Scientist: The target is UPF0102 protein DCR65_00525, from Gammaproteobacteria: MTRHVEPPAPPADQRHARGRAAEQAALTAAESAGFSLVARNYRCRRGEIDLILTDQGVLVFVEVRYRSHPAFGDGAASITATKRRRIIAAATHFLGTCYRRTLPPCRFDVVSVSPPNYRVDWIRNAFGLDF

The starting design is an antibody Fv: VH: QVQLVQSGAEVKKPGASVKVSCKASGYTFEDYFMHWVRQAPGQGLEWIGYIDPDTGKPYYNQKFKNRVTMTRDTSTSTAYMELSRLRSEDTAVYYCARSDIADPESLIAMDIWGQGTTLTVSS VL: DIQMTQSPSSLSASVGDRVTITCKASQSLRFNGLNLLNWYQQKPGKAPKLLIYAASTLQSGVPSRFSGSGSGTDFTLTISPVQAEDFATYYCQQKMRRPLTFGAGTKLELK

In silico complex, binder last:
């Protein structure tokens, strides 16, 4: 997949500005790990994905979360079933509209960004298509 | 009731064009890809392409490159397929069919089909 | 393009029989734990009807006498027991790669 998807309109409030900063911290960490950017803030009628990256030919769909407080539980358990459905819906739409030939292998990662200094905790394969 | 209702049979001469319509009802038109599939007499099924009705972006089988145009009108929930420079081998029944774009288990499964539009191309 | 090879091209059966139809893809249809293979039934003069998606999941309203199995490149549709209304042509279809392609069909006829 080589097409860059246009980002959404600039956010109107401070929550969106913090979200962009957390997203940038996640992207910086990803680039340091050798990932490449495909798209940011991909949206369709049924859902949205914060980042779409490639890692050695694998499409990586990333949910970025800013956390002010420690959370308990598994990484996948920290994302509601409704949120997972929306992420999967947007990923499915991306695959149906933006891939050129064969469906690439893919995975879903979750990134938690927290104070201080936008610390990045990356959870690979946090959930699958069958959630 | 979810249904797809297609326009009526067409008879055309070689070199002409045809435009087939497919009106959707009973569901949110923009949430499903619309496919076009044809079947020549006594033959199997051949995929022509699909359109994303939300964006209007089509995806064509290369076999039909430069002869097929798929469009839609979201205000009437209607998809269209136009085939140009018709040949006798384009004689077939043309089906529209939808697929859910957001359900990974049903990804591109065509769960509801139109009744078919018969196209006859003859001199 | 992914070629889909169905066999047999036709077969005869009696009501009550167990029938097996096979479908082979020229490339793997496996995608993130799913097998991107559908089965359709078509009766003369009618549009195709979806029976099975993701290789083994029955579409709503399809009787349990239909079942699908297989993985990767090799897939099977089984009808047991065959009923009078099951005499039709069956198509497999892959959704792993554009263009989407169908098998040539298997015609199930009354013996």

How does it sit?

Colleague: The structures are modelled, and every verdict on binding comes from computation rather than measurement. Numbering is sequential along the heavy chain (HC), light chain (LC) and target.

HC D31 and D100 form salt bridges to the target loop carrying R45 and R46. The HC loops also cover the target helix from I88 to T97, while the LC loops reach target R101 to C106 and L129.

Scientist: What does HC I101S, in CDR-H3, do?

Colleague: It ranks far lower than the start. Isoleucine rests against target H93, and the smaller serine may give up support that this design needs. The variant has no reliable pose to check that against.

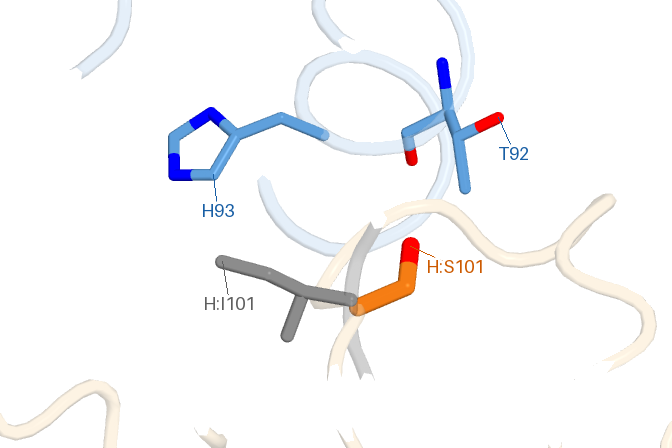
HC I101S is laid onto the earlier pose near target T92 and H93, with the old side chain gray, the new one orange and target residues blue. Each close-up shows one of several predicted models, with close polar atoms joined by dashes; the text goes by what most predictions agree on, which may be fewer bonds.

Scientist: And HC I101D?

Colleague: It underperforms badly in silico. Aspartate puts a charge where isoleucine meets target H93, and shielding that charge from water could be costly, though the pose is again uncertain.

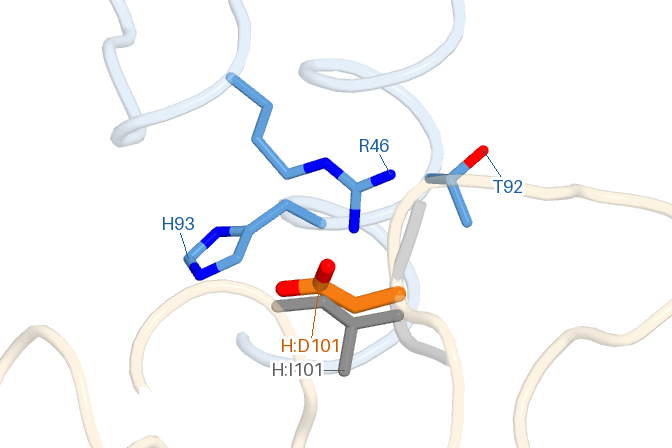
HC I101D is shown with target R46, T92 and H93.

Scientist: What about HC P104L, further along that loop?

Colleague: This substitution is predicted to destabilize the complex. Proline nestles against target I88 and L129, and its ring may hold the loop in shape. Leucine lacks that restraint, and its contacts cannot be placed reliably.

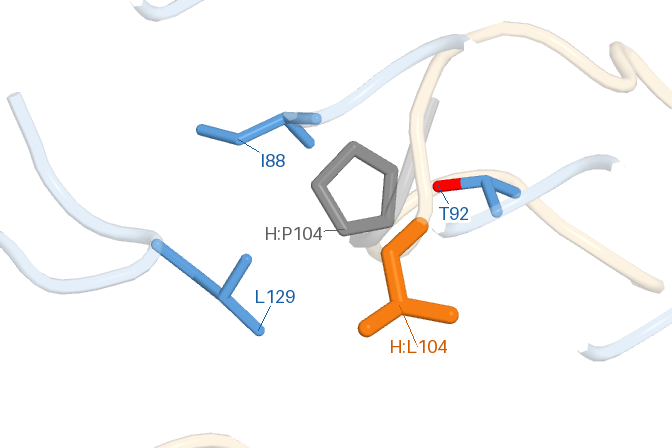
HC P104L appears beside target I88, T92 and L129.

Scientist: How does LC F31M, in CDR-L1, fare?

Colleague: It ranks about level with the start. Phenylalanine lies on target L95, L103, C106 and L129, whereas methionine keeps only L103. LC R98 gains a backbone hydrogen bond to target R101, which might offset the loss.

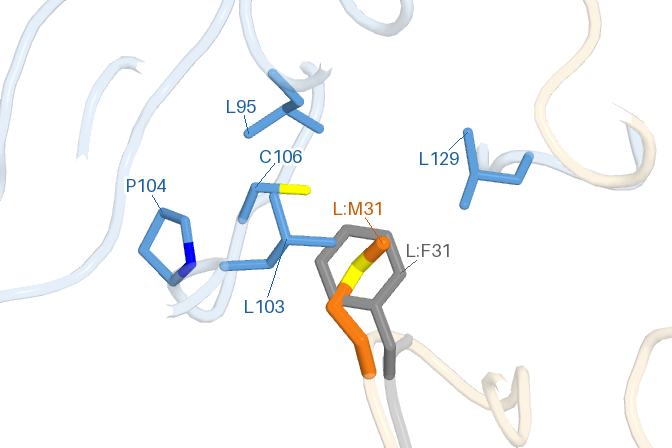
LC F31M is drawn with target L95, L103, C106 and L129.

Scientist: And HC Y59Q, in CDR-H2?

Colleague: The ranking hardly moves. Glutamine keeps tyrosine's hydrogen bond to the target T97 backbone but loses the packing there, suggesting that the ring adds little.

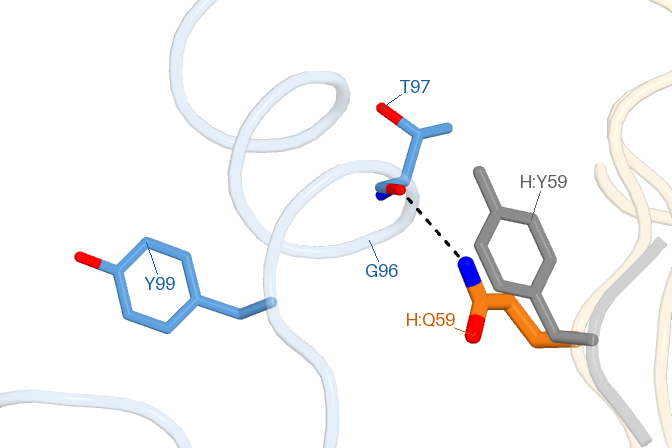
HC Y59Q is shown near target G96, T97 and Y99.

Scientist: What happens with HC D100W, in CDR-H3?

Colleague: It ranks lower. Aspartate pairs with the positive charge of target R46, and bulky, neutral tryptophan cannot form that salt bridge. This is a plausible cause, although the variant's pose is unreliable.

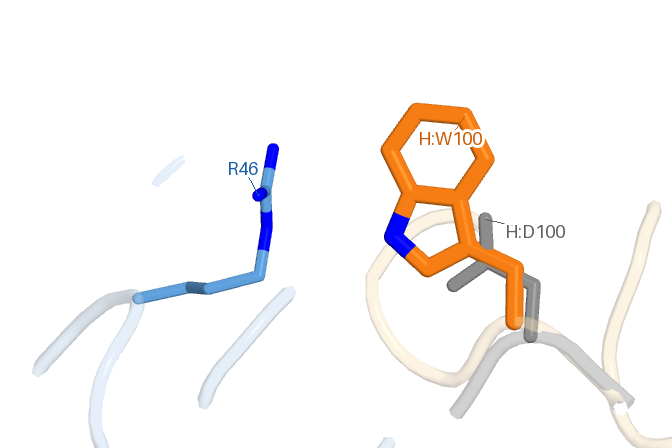
HC D100W appears with target R46.

Scientist: And HC F33Y, in CDR-H1?

Colleague: It performs about the same in silico, so the start remains the working design. Phenylalanine leans on target G96 and T97. Tyrosine keeps the G96 contact and hydrogen bonds to T97 and the H93 and T97 backbones, perhaps only repaying the cost of taking its hydroxyl out of water.

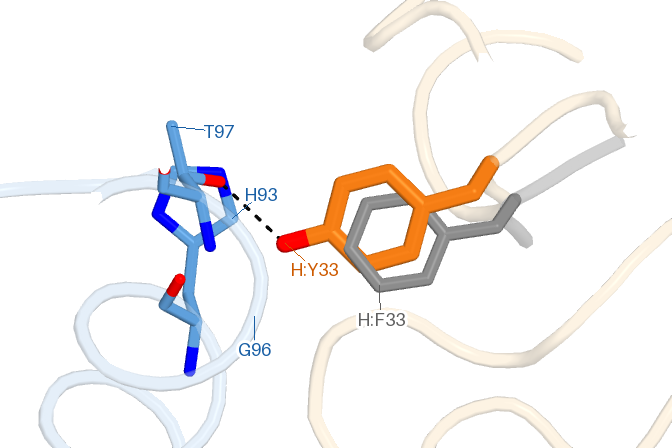
HC F33Y is drawn beside target H93, G96 and T97.

Scientist: What does LC N32M do in CDR-L1?

Colleague: It outperforms the start in silico and becomes the working design. Methionine gives up asparagine's hydrogen bond to the target C106 backbone, but keeps packing against C106 and L129 and reaches F108. LC L34 takes over the target L129 contact from LC F31, while LC R98 loses a hydrogen bond to target G96 and gains one to R101. A nonpolar side chain probably suits this hydrophobic patch better.

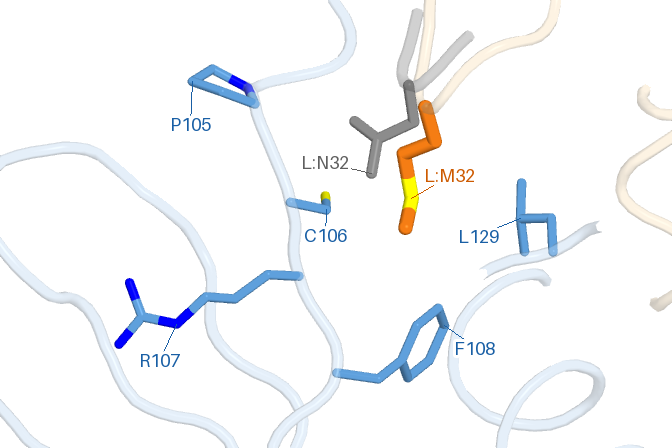
LC N32M is shown with target P105 through F108 and L129.

Scientist: What about HC I101S on this background?

Colleague: Now it ranks higher, and it is carried forward. Here both isoleucine and serine make a backbone-to-backbone hydrogen bond with target H93, which the start lacks. Serine loses the packing against H93, while HC D31 gains packing and a backbone hydrogen bond at target R46, and HC A102 loses contact with that arginine.

Only LC N32M separates this round from the first. Perhaps, with the backbone anchored, a small side chain lets neighboring loops settle, but the contacts do not establish why the outcome reverses.

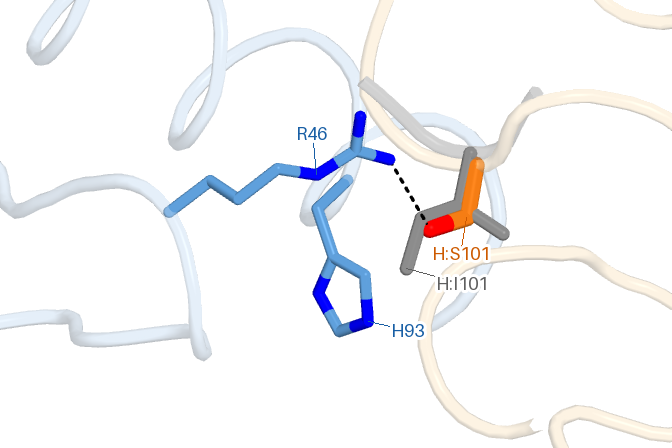
HC I101S appears near target R46 and H93.

Scientist: And LC R97N, in CDR-L3?

Colleague: Predicted stability is essentially unchanged, so arginine stays. Asparagine removes a positive charge near target R101 and preserves the hydrogen bond and packing at T102. Any relief may be cancelled by lost packing against R101 and the loss of LC R98's bond to the target R100 backbone.

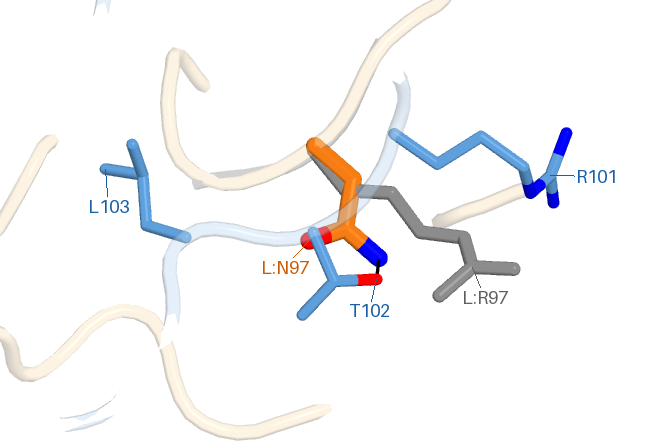
LC R97N is drawn with target R101, T102 and L103.

Scientist: How does LC L36F, in CDR-L1, compare?

Colleague: It is predicted to destabilize the complex greatly. Leucine only grazes target L103, whereas phenylalanine presses against it. That added contact does not explain the drop, though the ring might crowd the antibody's own loops.

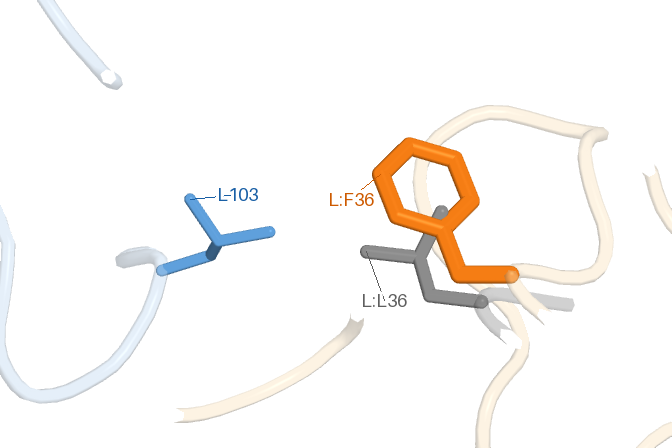
LC L36F is shown beside target L103.

Scientist: What about LC R98H, in CDR-L3?

Colleague: It ranks alongside the working design and is not kept. Histidine trades arginine's hydrogen bonds to the target Y99 and R100 backbones for packing against Y99. The backbone-to-backbone bond with target R101 survives, which may explain the tolerance.

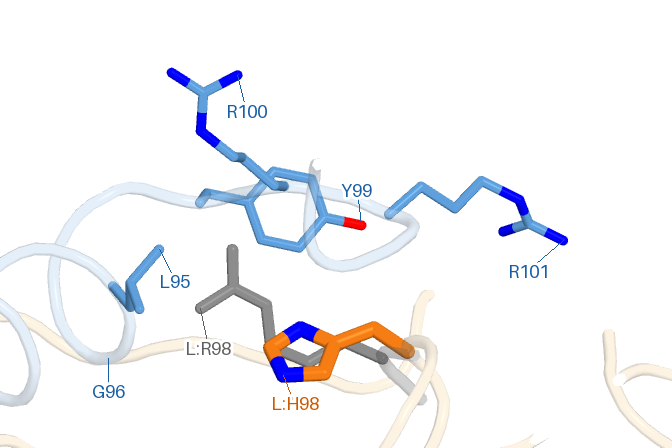
LC R98H appears with target L95, G96 and Y99 through R101.

Scientist: And HC Y59N?

Colleague: There is little difference in silico, and tyrosine stays. The shorter asparagine loses the hydrogen bond to target T97 and merely brushes G96, T97 and Y99. HC F33 also leaves target T97, but HC K57 meets it and HC Y50 settles against target G96, so neighbors may compensate.

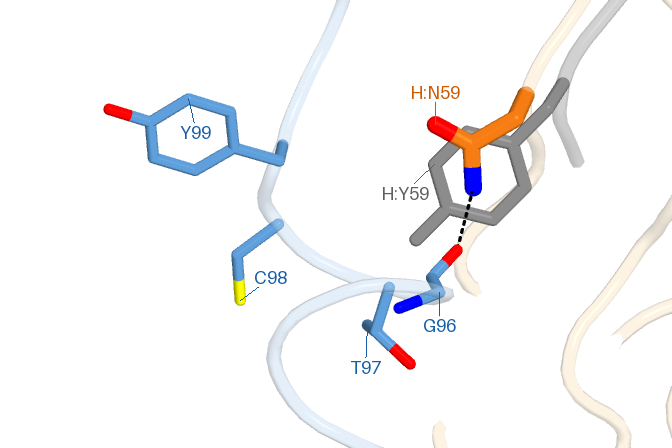
HC Y59N is drawn near target G96 through Y99.

Scientist: What does HC A102M do in CDR-H3?

Colleague: It underperforms the working design in silico. Alanine touches target A89, and methionine extends to C44, R45, R46 and H93 as well. However, HC D31 loses its packing and backbone hydrogen bond at target R46, so the extra bulk seems to displace more useful contacts.

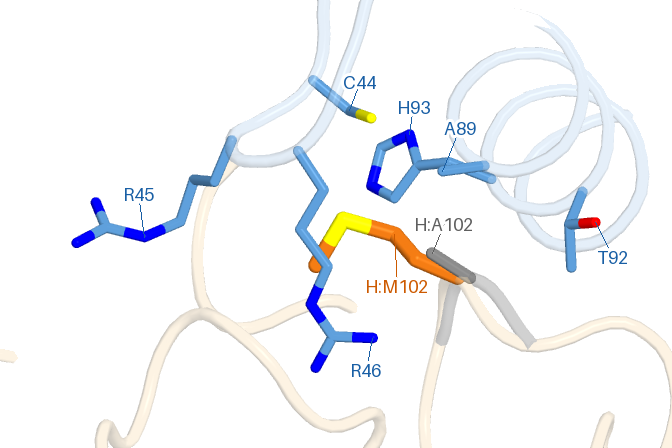
HC A102M is shown among target C44, R45, R46, A89, T92 and H93.

Scientist: And HC I108F, in the same loop?

Colleague: It is predicted to stabilize the complex and joins the working design. Isoleucine has no consistent contact with the target, while phenylalanine reaches G96. Glycine leaves the helix backbone exposed, and covering it with a ring plausibly outweighs the lost packing between LC M96 and target L103.

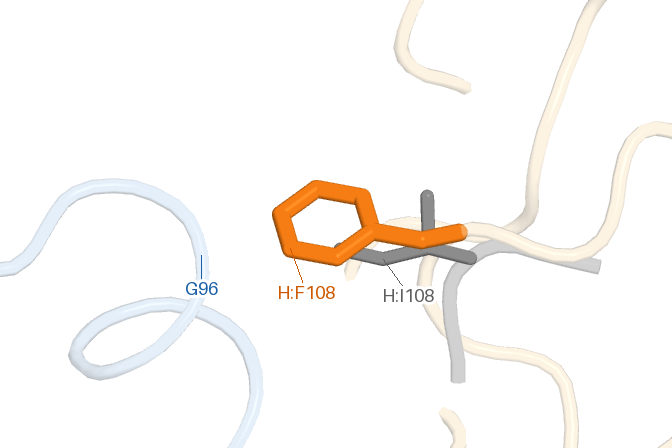
HC I108F appears beside target G96.

Scientist: Which design ranks highest overall?

Colleague: The one combining HC I101S/I108F with LC N32M, which ranks far higher than the start: VH: QVQLVQSGAEVKKPGASVKVSCKASGYTFEDYFMHWVRQAPGQGLEWIGYIDPDTGKPYYNQKFKNRVTMTRDTSTSTAYMELSRLRSEDTAVYYCARSDSADPESLFAMDIWGQGTTLTVSS VL: DIQMTQSPSSLSASVGDRVTITCKASQSLRFMGLNLLNWYQQKPGKAPKLLIYAASTLQSGVPSRFSGSGSGTDFTLTISPVQAEDFATYYCQQKMRRPLTFGAGTKLELK

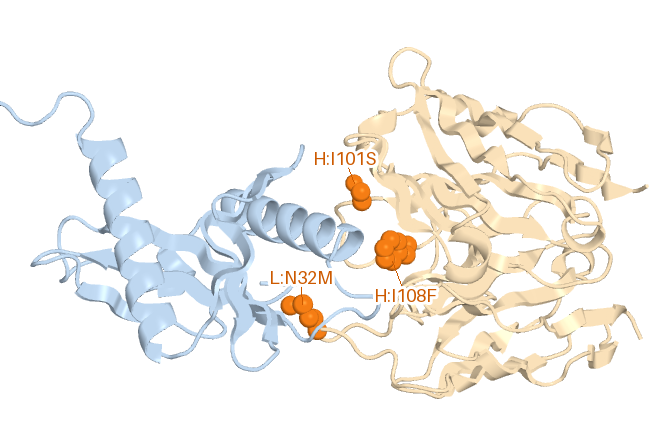
The final complex shows the target in pale blue and the binder in pale orange, with side chains that differ from the start as orange spheres.

Scientist: So what does this target want from a binder?

Colleague: The predictions favor methionine at LC 32 against target C106, F108 and L129, and an aromatic ring at HC 108 over target G96. The favored design retains acidic HC D31 and D100 facing target R45 and R46, and HC P104 against target I88 and L129. Serine is favored at HC 101, but only with LC M32 present.

HC 33 and 59 and LC 31, 97 and 98 tolerate the substitutions tried without gain. The predictions disfavor aspartate at HC 101 in the starting design, leucine at HC 104, and added bulk at HC 100, HC 102 or LC 36, even where it touches more of the target.